# Reading a minibinder interface on a Vibrio DUF3718 protein

The surface this binder covers is made mostly of β-strands, where nonpolar and aromatic side chains lie beside charged ones. It belongs to our target, a DUF3718 domain-containing protein from Vibrio. All structures and binding effects here come from computer modelling, not from measurement.

Target sequence: MRTMIILLLLIASHSAYAYDDSKRYKAAKFYKNKAQSAVSNSKANLKGECQLMLTMQHIDRKYAQLKRITHIGSPKICKIAKNKLKSYLNKSTRYDVTEKYLRIEVSRWD

Starting minibinder, 64 residues: MKTIVTERSIREARVMIGDKEVEDDDTNISLKEMADVSVEWIAKGGYKGISMEKKGDAYELTYQ

Predicted structure:
Amino acid sequence: MRTMIILLLLIASHSAYAYDDSKRYKAAKFYKNKAQSAVSNSKANLKGECQLMLTMQHIDRKYAQLKRITHIGSPKICKIAKNKLKSYLNKSTRYDVTEKYLRIEVSRWD
Amino acid sequence: MKTIVTERSIREARVMIGDKEVEDDDTNISLKEMADVSVEWIAKGGYKGISMEKKGDAYELTYQ
């Protein structure tokens, strides 16, 4: 029983380093869905992951623009995901939270 | 660990954080903005003790 508690704490610590905001923020879910669809629909044979960080800049309390995309991960997957998200650069979305940075992860395992 | 963010980082659109390469395809980013984005990658990458110091033409990021 004590060993299981220690293991659960370790799992929770690793989950605290899981950097996908799509379950917390609707905007992150929107961008993830677009990027993941582009990766999933690619005809290329792809294997790996891409973590993207999206910089949001508020226009007002309820709206922000996507201003910057940076990434870590598989070059091919990241390029496809980022290229899709570039179409949203400088476009507003409903975003009424104070978090400036959204992290999303996309993947494909052929 | 240390990460140095310079004008070369902007021209190359990349910064190393630990053993991982953070890439940006926007070479119009300012030095300060690249440093700020790098701090966020460090903070959300499971590192501790993050500090930033401007040293001449560069930002030095220290973390563990």
């Amino acid at each position: 029983m004590r060993t299981m508690i220690i293991l659960l704490l370790l799992i929770a610590s690793h989950s605290a380093y899981a950097y996908d905001d799509s379950k917390r923020y609707k905007a992150a879910k929107f961008y993830k869905n677009k990027a993941q669809s582009a990766v999933s629909n690619s005809k290329a044979n792809l294997k790996g992951e891409c973590q993207l960080m999206l910089t949001m800049q508020h226009i007002d309390r309820k709206y922000a623009q996507l201003k910057r995309i940076t990434h870590i991960g598989s070059p091919k997957i990241c390029k496809i995901a980022k290229n899709k998200l570039k179409s949203y650069l400088n476009k507003s979305t409903r975003y009424d939270v104070t978090e400036k940075y959204l992290r999303i992860e996309v993947s494909r395992w052929d | 660990m240390k990460t140095i963010v310079t004008e070369r980082s902007i021209r190359e659109a990349r910064v190393m954080i630990g053993d991982k390469e953070v890439e940006d395809d926007d070479t119009n980013i300012s030095l300060k903005e690249m440093a700020d984005v790098s701090v966020e990658w460090i903070a959300k990458g499971g590192y501790k003790g993050i500090s930033m110091e401007k040293k001449g033409d560069a930002y030095e990021l220290t973390y563990q």

The binder's third strand runs alongside target T70, H71 and I72, while its second helix reaches across to target M53, Y101 and R103. Each round mutates the template, meaning the best design so far.

## Round 1: G46I

Problem: Binder G46, in the loop after the second helix, only grazes target Y19. True or false: G46I weakens predicted binding.

Solution: True, and greatly, so the template stays. The model finds no reliable placement for the variant. Glycine may allow a backbone turn that branched isoleucine resists, but the contacts cannot tell us.

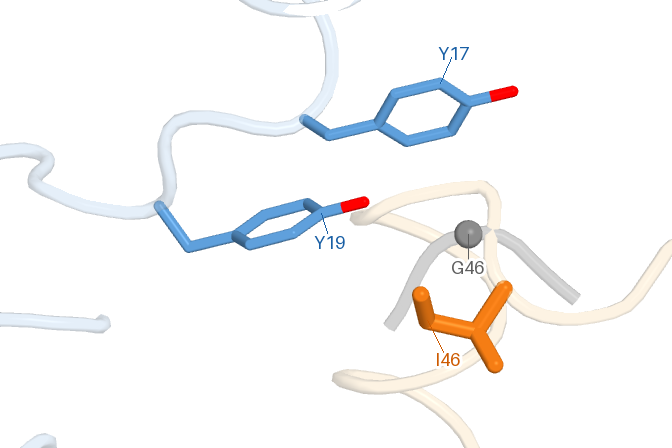
G46I overlaid on the template's pose near target Y17 and Y19, with the old side chain gray, the new one orange and target residues blue. The close-ups each come from a single predicted structure, whose polar contacts are dashed; only those that persist from model to model count as bonds in the text.

## Round 2: K44W

Problem: Binder K44, on the second helix, rests against target Y19 and R103 and forms a salt bridge with target E99. Should we expect K44W to be a downgrade?

Solution: No, it is a large predicted upgrade, and K44W enters the template. The tryptophan contacts target Y19, D20, Q51, L52, M53, R103 and I104, and hydrogen-bonds to the Y19 backbone. Burying its broad ring probably more than repays the lost salt bridge.

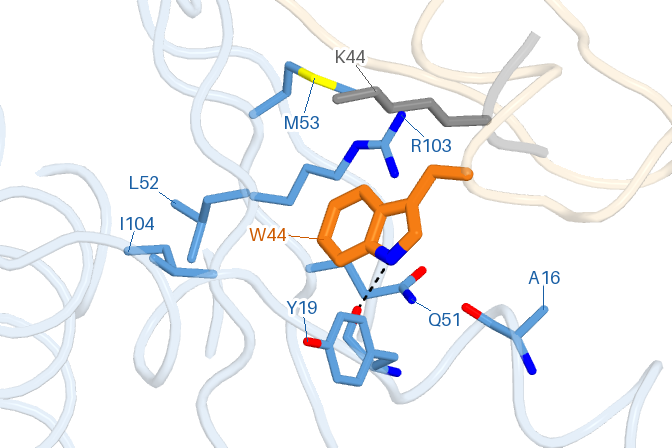
K44W among target Y19, Q51, L52, M53, R103 and I104.

## Round 3: W41V

Problem: Binder W41, a helical turn earlier, lies against target Q51, L52, M53, T70, H71 and I72, with a hydrogen bond to T70. Does W41V improve predicted binding?

Solution: No, it makes it far worse, and W41 stays. No dependable bound structure emerges. Valine is probably too short to span these strands, and its side chain cannot donate a hydrogen bond.

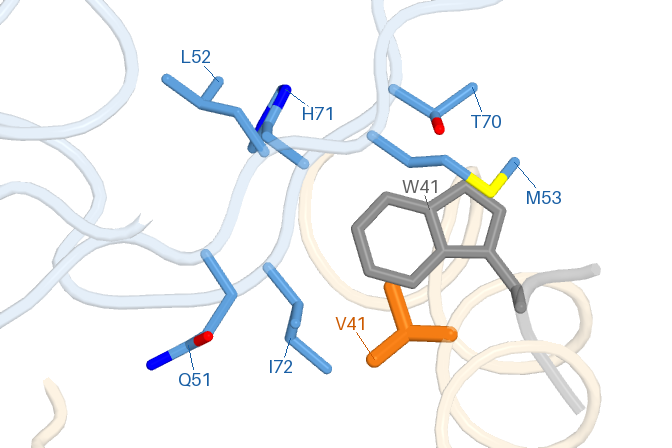
W41V beside target Q51, L52, M53, T70, H71 and I72.

## Round 4: G45L

Problem: Binder G45, at the end of the second helix, just brushes target Y17. Would G45L be predicted to bind less well than the template?

Solution: No, it is predicted to bind better, and we carry it forward. Leucine reaches target I72, probably adding nonpolar burial where glycine has no side chain to offer. It also generally suits a helix better.

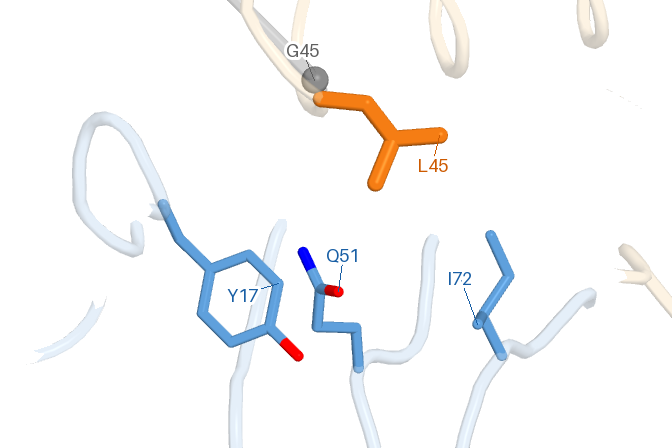
G45L with target Y17, Q51 and I72.

## Round 5: W41L

Problem: Binder W41 still bridges the target strands carrying M53 and T70. True or false: W41L favors binding in the model.

Solution: False; it strongly disfavors predicted binding, and the template stands. The variant cannot be placed with confidence. Since leucine fares as valine does, hydrophobicity alone seems insufficient without tryptophan's breadth or its hydrogen bond.

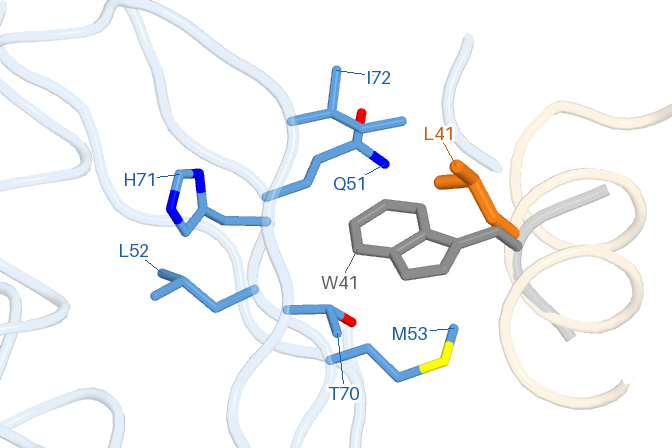
W41L overlaid on the template's pose near target Q51, M53, T70 and I72.

## Round 6: W44V

Problem: Binder W44 touches target Q51, L52, M53, R103 and I104 and hydrogen-bonds to the backbone of target Y19. True or false: W44V makes a weaker predicted binder.

Solution: True, much weaker, so we keep W44. Valine meets only target Y19 and M53, while binder W41 gains contact with that tyrosine. The small side chain apparently leaves much of the patch uncovered.

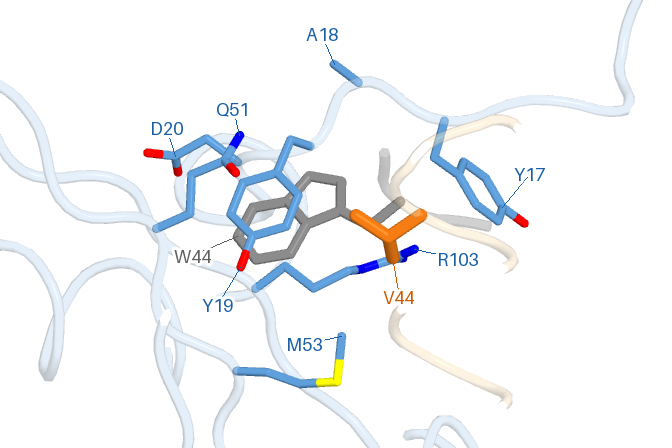
W44V near target Y19, Q51, M53 and R103.

## Round 7: W44S

Problem: Consider the same binder tryptophan, spread between target Q51 and R103. Should W44S count as a predicted downgrade?

Solution: Yes, though a smaller one than W44V, and the template is unchanged. Serine gives up the ring's packing but hydrogen-bonds to target R103. That bond, unavailable to valine's side chain, may soften the loss.

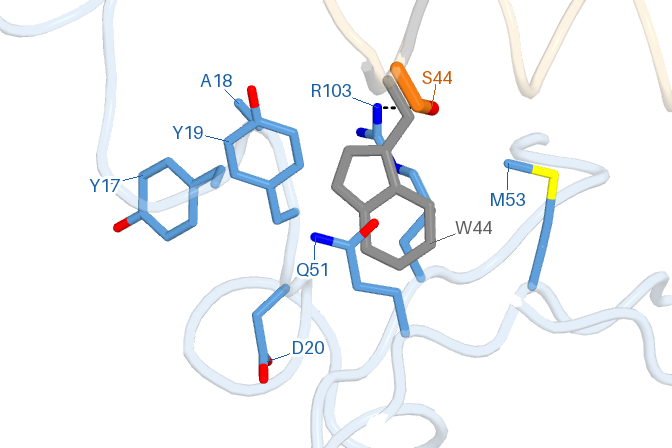
W44S near target Y19, Q51, M53 and R103.

## Round 8: V22T, D26Y and V37D

Problem: On the binder, strand residue V22 touches target I72, loop residue D26 forms a salt bridge and a backbone hydrogen bond with target R68, and helix residue V37 touches target Y101. Do V22T, D26Y and V37D together improve predicted binding?

Solution: No, they make it far worse, and none is kept. Binder T22 still meets target I72, and Y26 retains only packing against target R68. Binder D37 contacts target M53, hydrogen-bonds to target Y101 and pairs with R68, but binder D24 and N28 lose their hold on that arginine. A disturbed loop network or a partly buried charge could be responsible; we cannot separate the mutations.

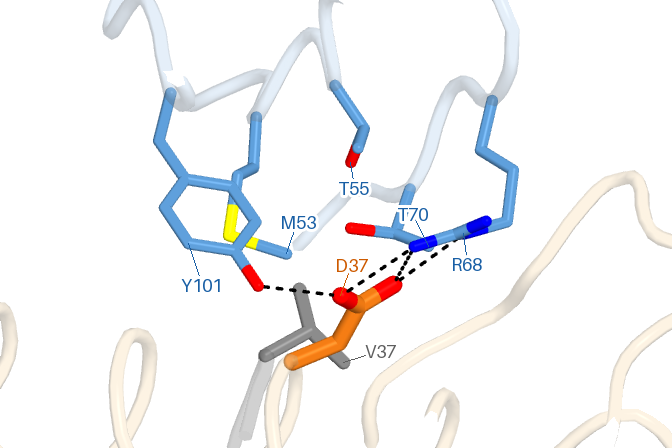
V37D with target M53, T55, R68, T70 and Y101.

## Round 9: E21V, D24F and V37I

Problem: On the binder's third strand, E21 skims target H71 and I72, while D24 touches target T70 and pairs with target R68. Binder V37 leans on target Y101. Would E21V, D24F and V37I together be expected to bind less well?

Solution: No, predicted binding improves, and all three join the template. Binder V21 remains peripheral, F24 lies on target T70, and I37 keeps the contact with target Y101. The salt bridge at position 24 goes, but binder D25 now pairs with target R68 and makes a backbone hydrogen bond with target I69. Extra nonpolar surface with charge pairing preserved may explain the gain, though no single mutation can claim it.

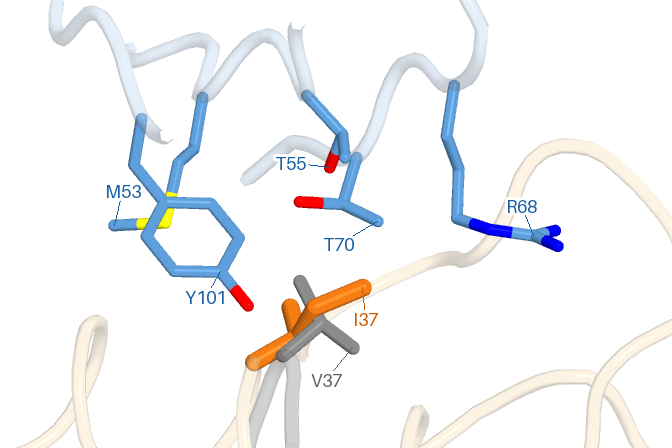
V37I with target M53, T55, R68, T70 and Y101.

## Round 10: E23L, N28F and G46N

Problem: Binder strand residue E23 touches target H71 and bonds to it backbone to backbone. In the binder's loops, N28 has a backbone hydrogen bond with target R68, and G46 has no lasting contact. True or false: E23L, N28F and G46N together favor predicted binding.

Solution: False; they disfavor it heavily and are dropped. With no trustworthy pose, we have no new contacts to read. Losing G46 echoes round 1, but any of these mutations could contribute.

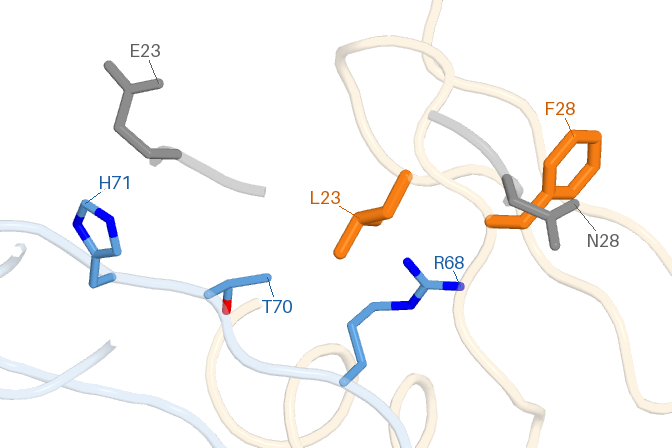
E23L and N28F overlaid on the template's pose near target R68, T70 and H71.

## Round 11: E23L

Problem: Now take binder E23 alone, lying against target H71. True or false: E23L weakens predicted binding.

Solution: False; it hardly shifts, and the template stays. Leucine preserves both the packing and the backbone bond with target H71. Suspicion for round 10 therefore moves toward N28F, G46N or the combination.

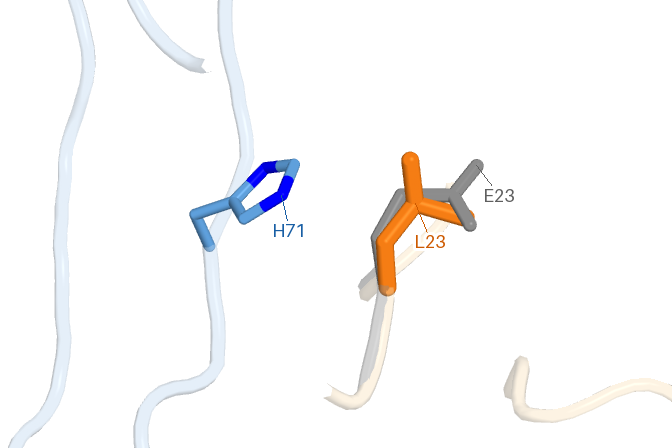
E23L beside target H71.

## Round 12: E23N

Problem: Suppose binder E23, again facing target H71, becomes shorter and uncharged but stays polar. Is E23N a predicted downgrade?

Solution: No, essentially a sideways move, and it is not adopted. The contacts with target H71 persist, and binder W44 picks up target Y19. Glutamate, leucine and asparagine probably fare alike because the hydrogen bond here uses the backbone.

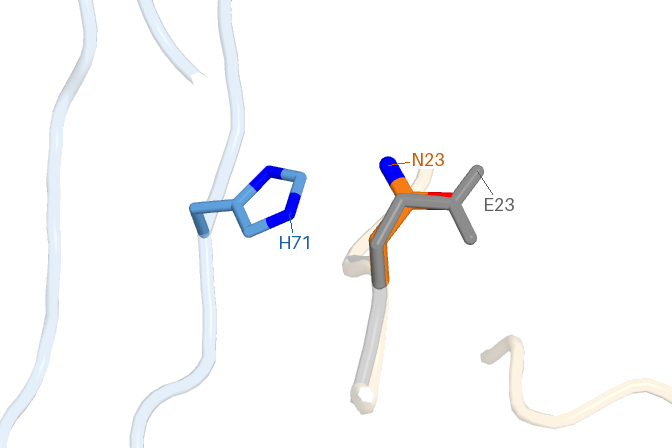
E23N beside target H71.

## Round 13: E40W

Problem: Binder E40, on the second helix, sits against target M53 and Y101. Does E40W improve predicted binding?

Solution: No, it is roughly neutral, so E40 remains. Tryptophan keeps both contacts and adds target E99. Perhaps this spot offers a large ring little extra nonpolar surface to bury.

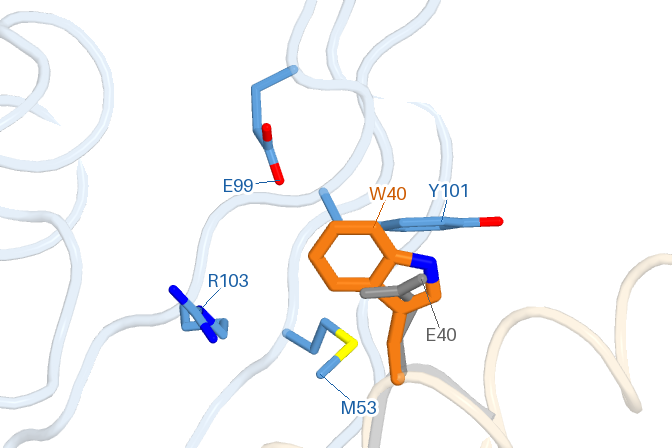
E40W with target M53, E99, Y101 and R103.

## Round 14: I37V, W44L and I50W

Problem: Binder I37 touches target Y101, binder W44 covers the patch around target M53 and R103, and binder loop residue I50 has no consistent partner. Would I37V, W44L and I50W together be predicted to bind less well?

Solution: Yes, less well, and the template holds. Binder V37 makes only glancing contacts, while W50 reaches target L8 and I11. Binder L44 meets target Y19, M53 and R103 but misses Q51, L52 and I104. Losing the ring fits rounds 6 and 7, although its share is not isolated here.

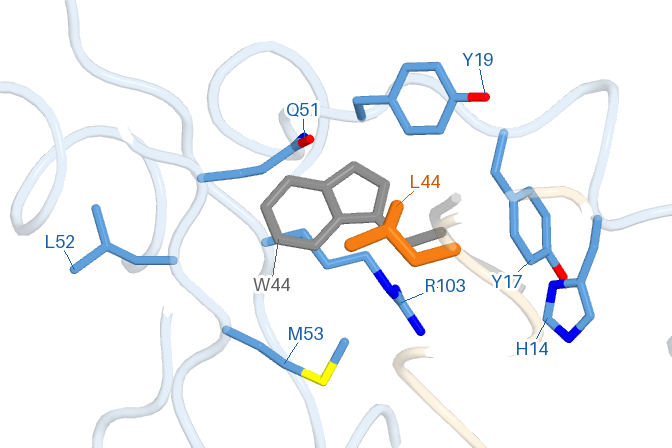
W44L among target Y19, Q51, L52, M53 and R103.

## Round 15: E33Y

Problem: Binder E33, early in the second helix, forms a salt bridge with target R68. True or false: E33Y favors modelled binding.

Solution: False; predicted binding falls sharply, and we keep E33. The model settles on no convincing complex. Neutral, bulky tyrosine cannot replace the charge pair, which suggests that this salt bridge helps position the helix.

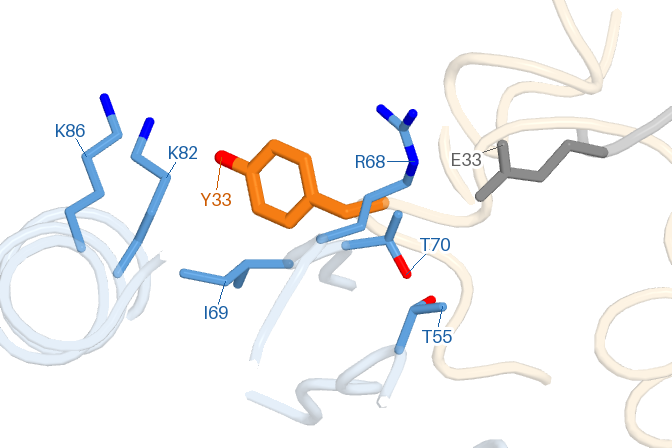
E33Y overlaid on the template's pose near target T55, R68, I69 and T70.

## Round 16: V22A, A43G and L45V

Problem: Binder V22 and L45 touch target I72 from strand and helix respectively, while binder helix residue A43 has no regular contact. True or false: V22A, A43G and L45V together weaken predicted binding.

Solution: False; it barely changes, and the template is retained. Binder A22 still reaches target I72, G43 stays out of contact, and V45 only grazes target Q51 and I72. This edge seems to tolerate smaller side chains, though the contacts do not explain why losing leucine's packing costs so little.

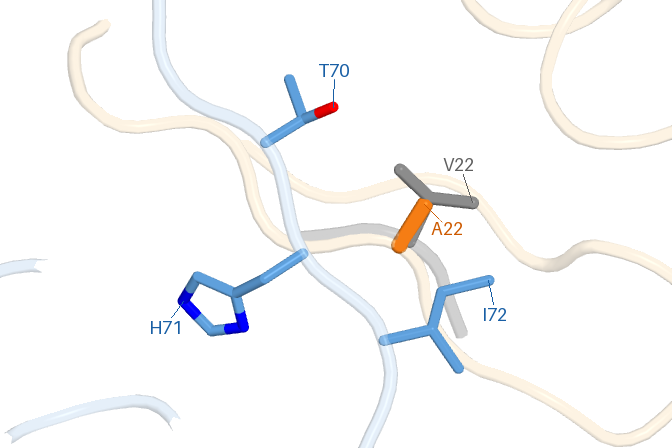
V22A with target T70, H71 and I72.

## What the predictions favor

The best design is the template from round 9, carrying E21V, D24F, V37I, K44W and G45L. It is predicted to bind far better than the start, and its interface is modelled with confidence.

Final sequence: MKTIVTERSIREARVMIGDKVVEFDDTNISLKEMADISVEWIAWLGYKGISMEKKGDAYELTYQ

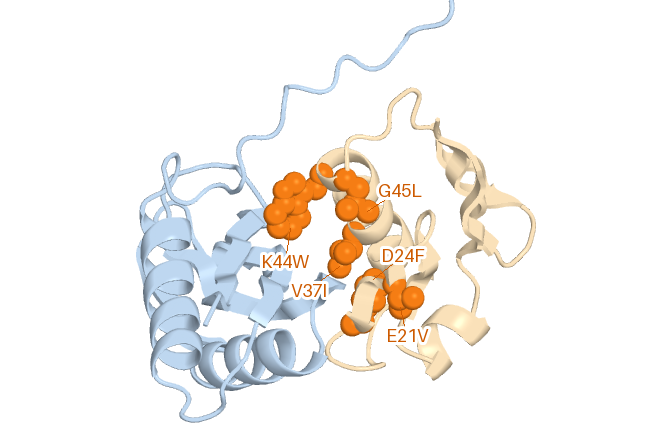
The whole final complex, with the target pale blue, the binder pale orange and side chains that differ from the start as orange spheres.

Above all, the predictions favor tryptophans at binder positions 41 and 44, covering the target strands around M53. They also favor an acidic side chain at position 33 facing target R68, which binder D25 and D26 engage as well. Nonpolar side chains suit the surroundings: leucine at 45 against target I72 and, as part of a joint change, phenylalanine at 24 on target T70 and isoleucine at 37 on target Y101.

Binder position 23 contributes a backbone bond and accepts varied side chains, while position 40 takes glutamate or tryptophan about equally. The predictions argue against shrinking W41 or W44, replacing E33 with tyrosine, or putting a bulky residue in place of G46. More tentatively, they warn against aromatic residues at binder loop positions 26 and 28 and a negative charge at 37.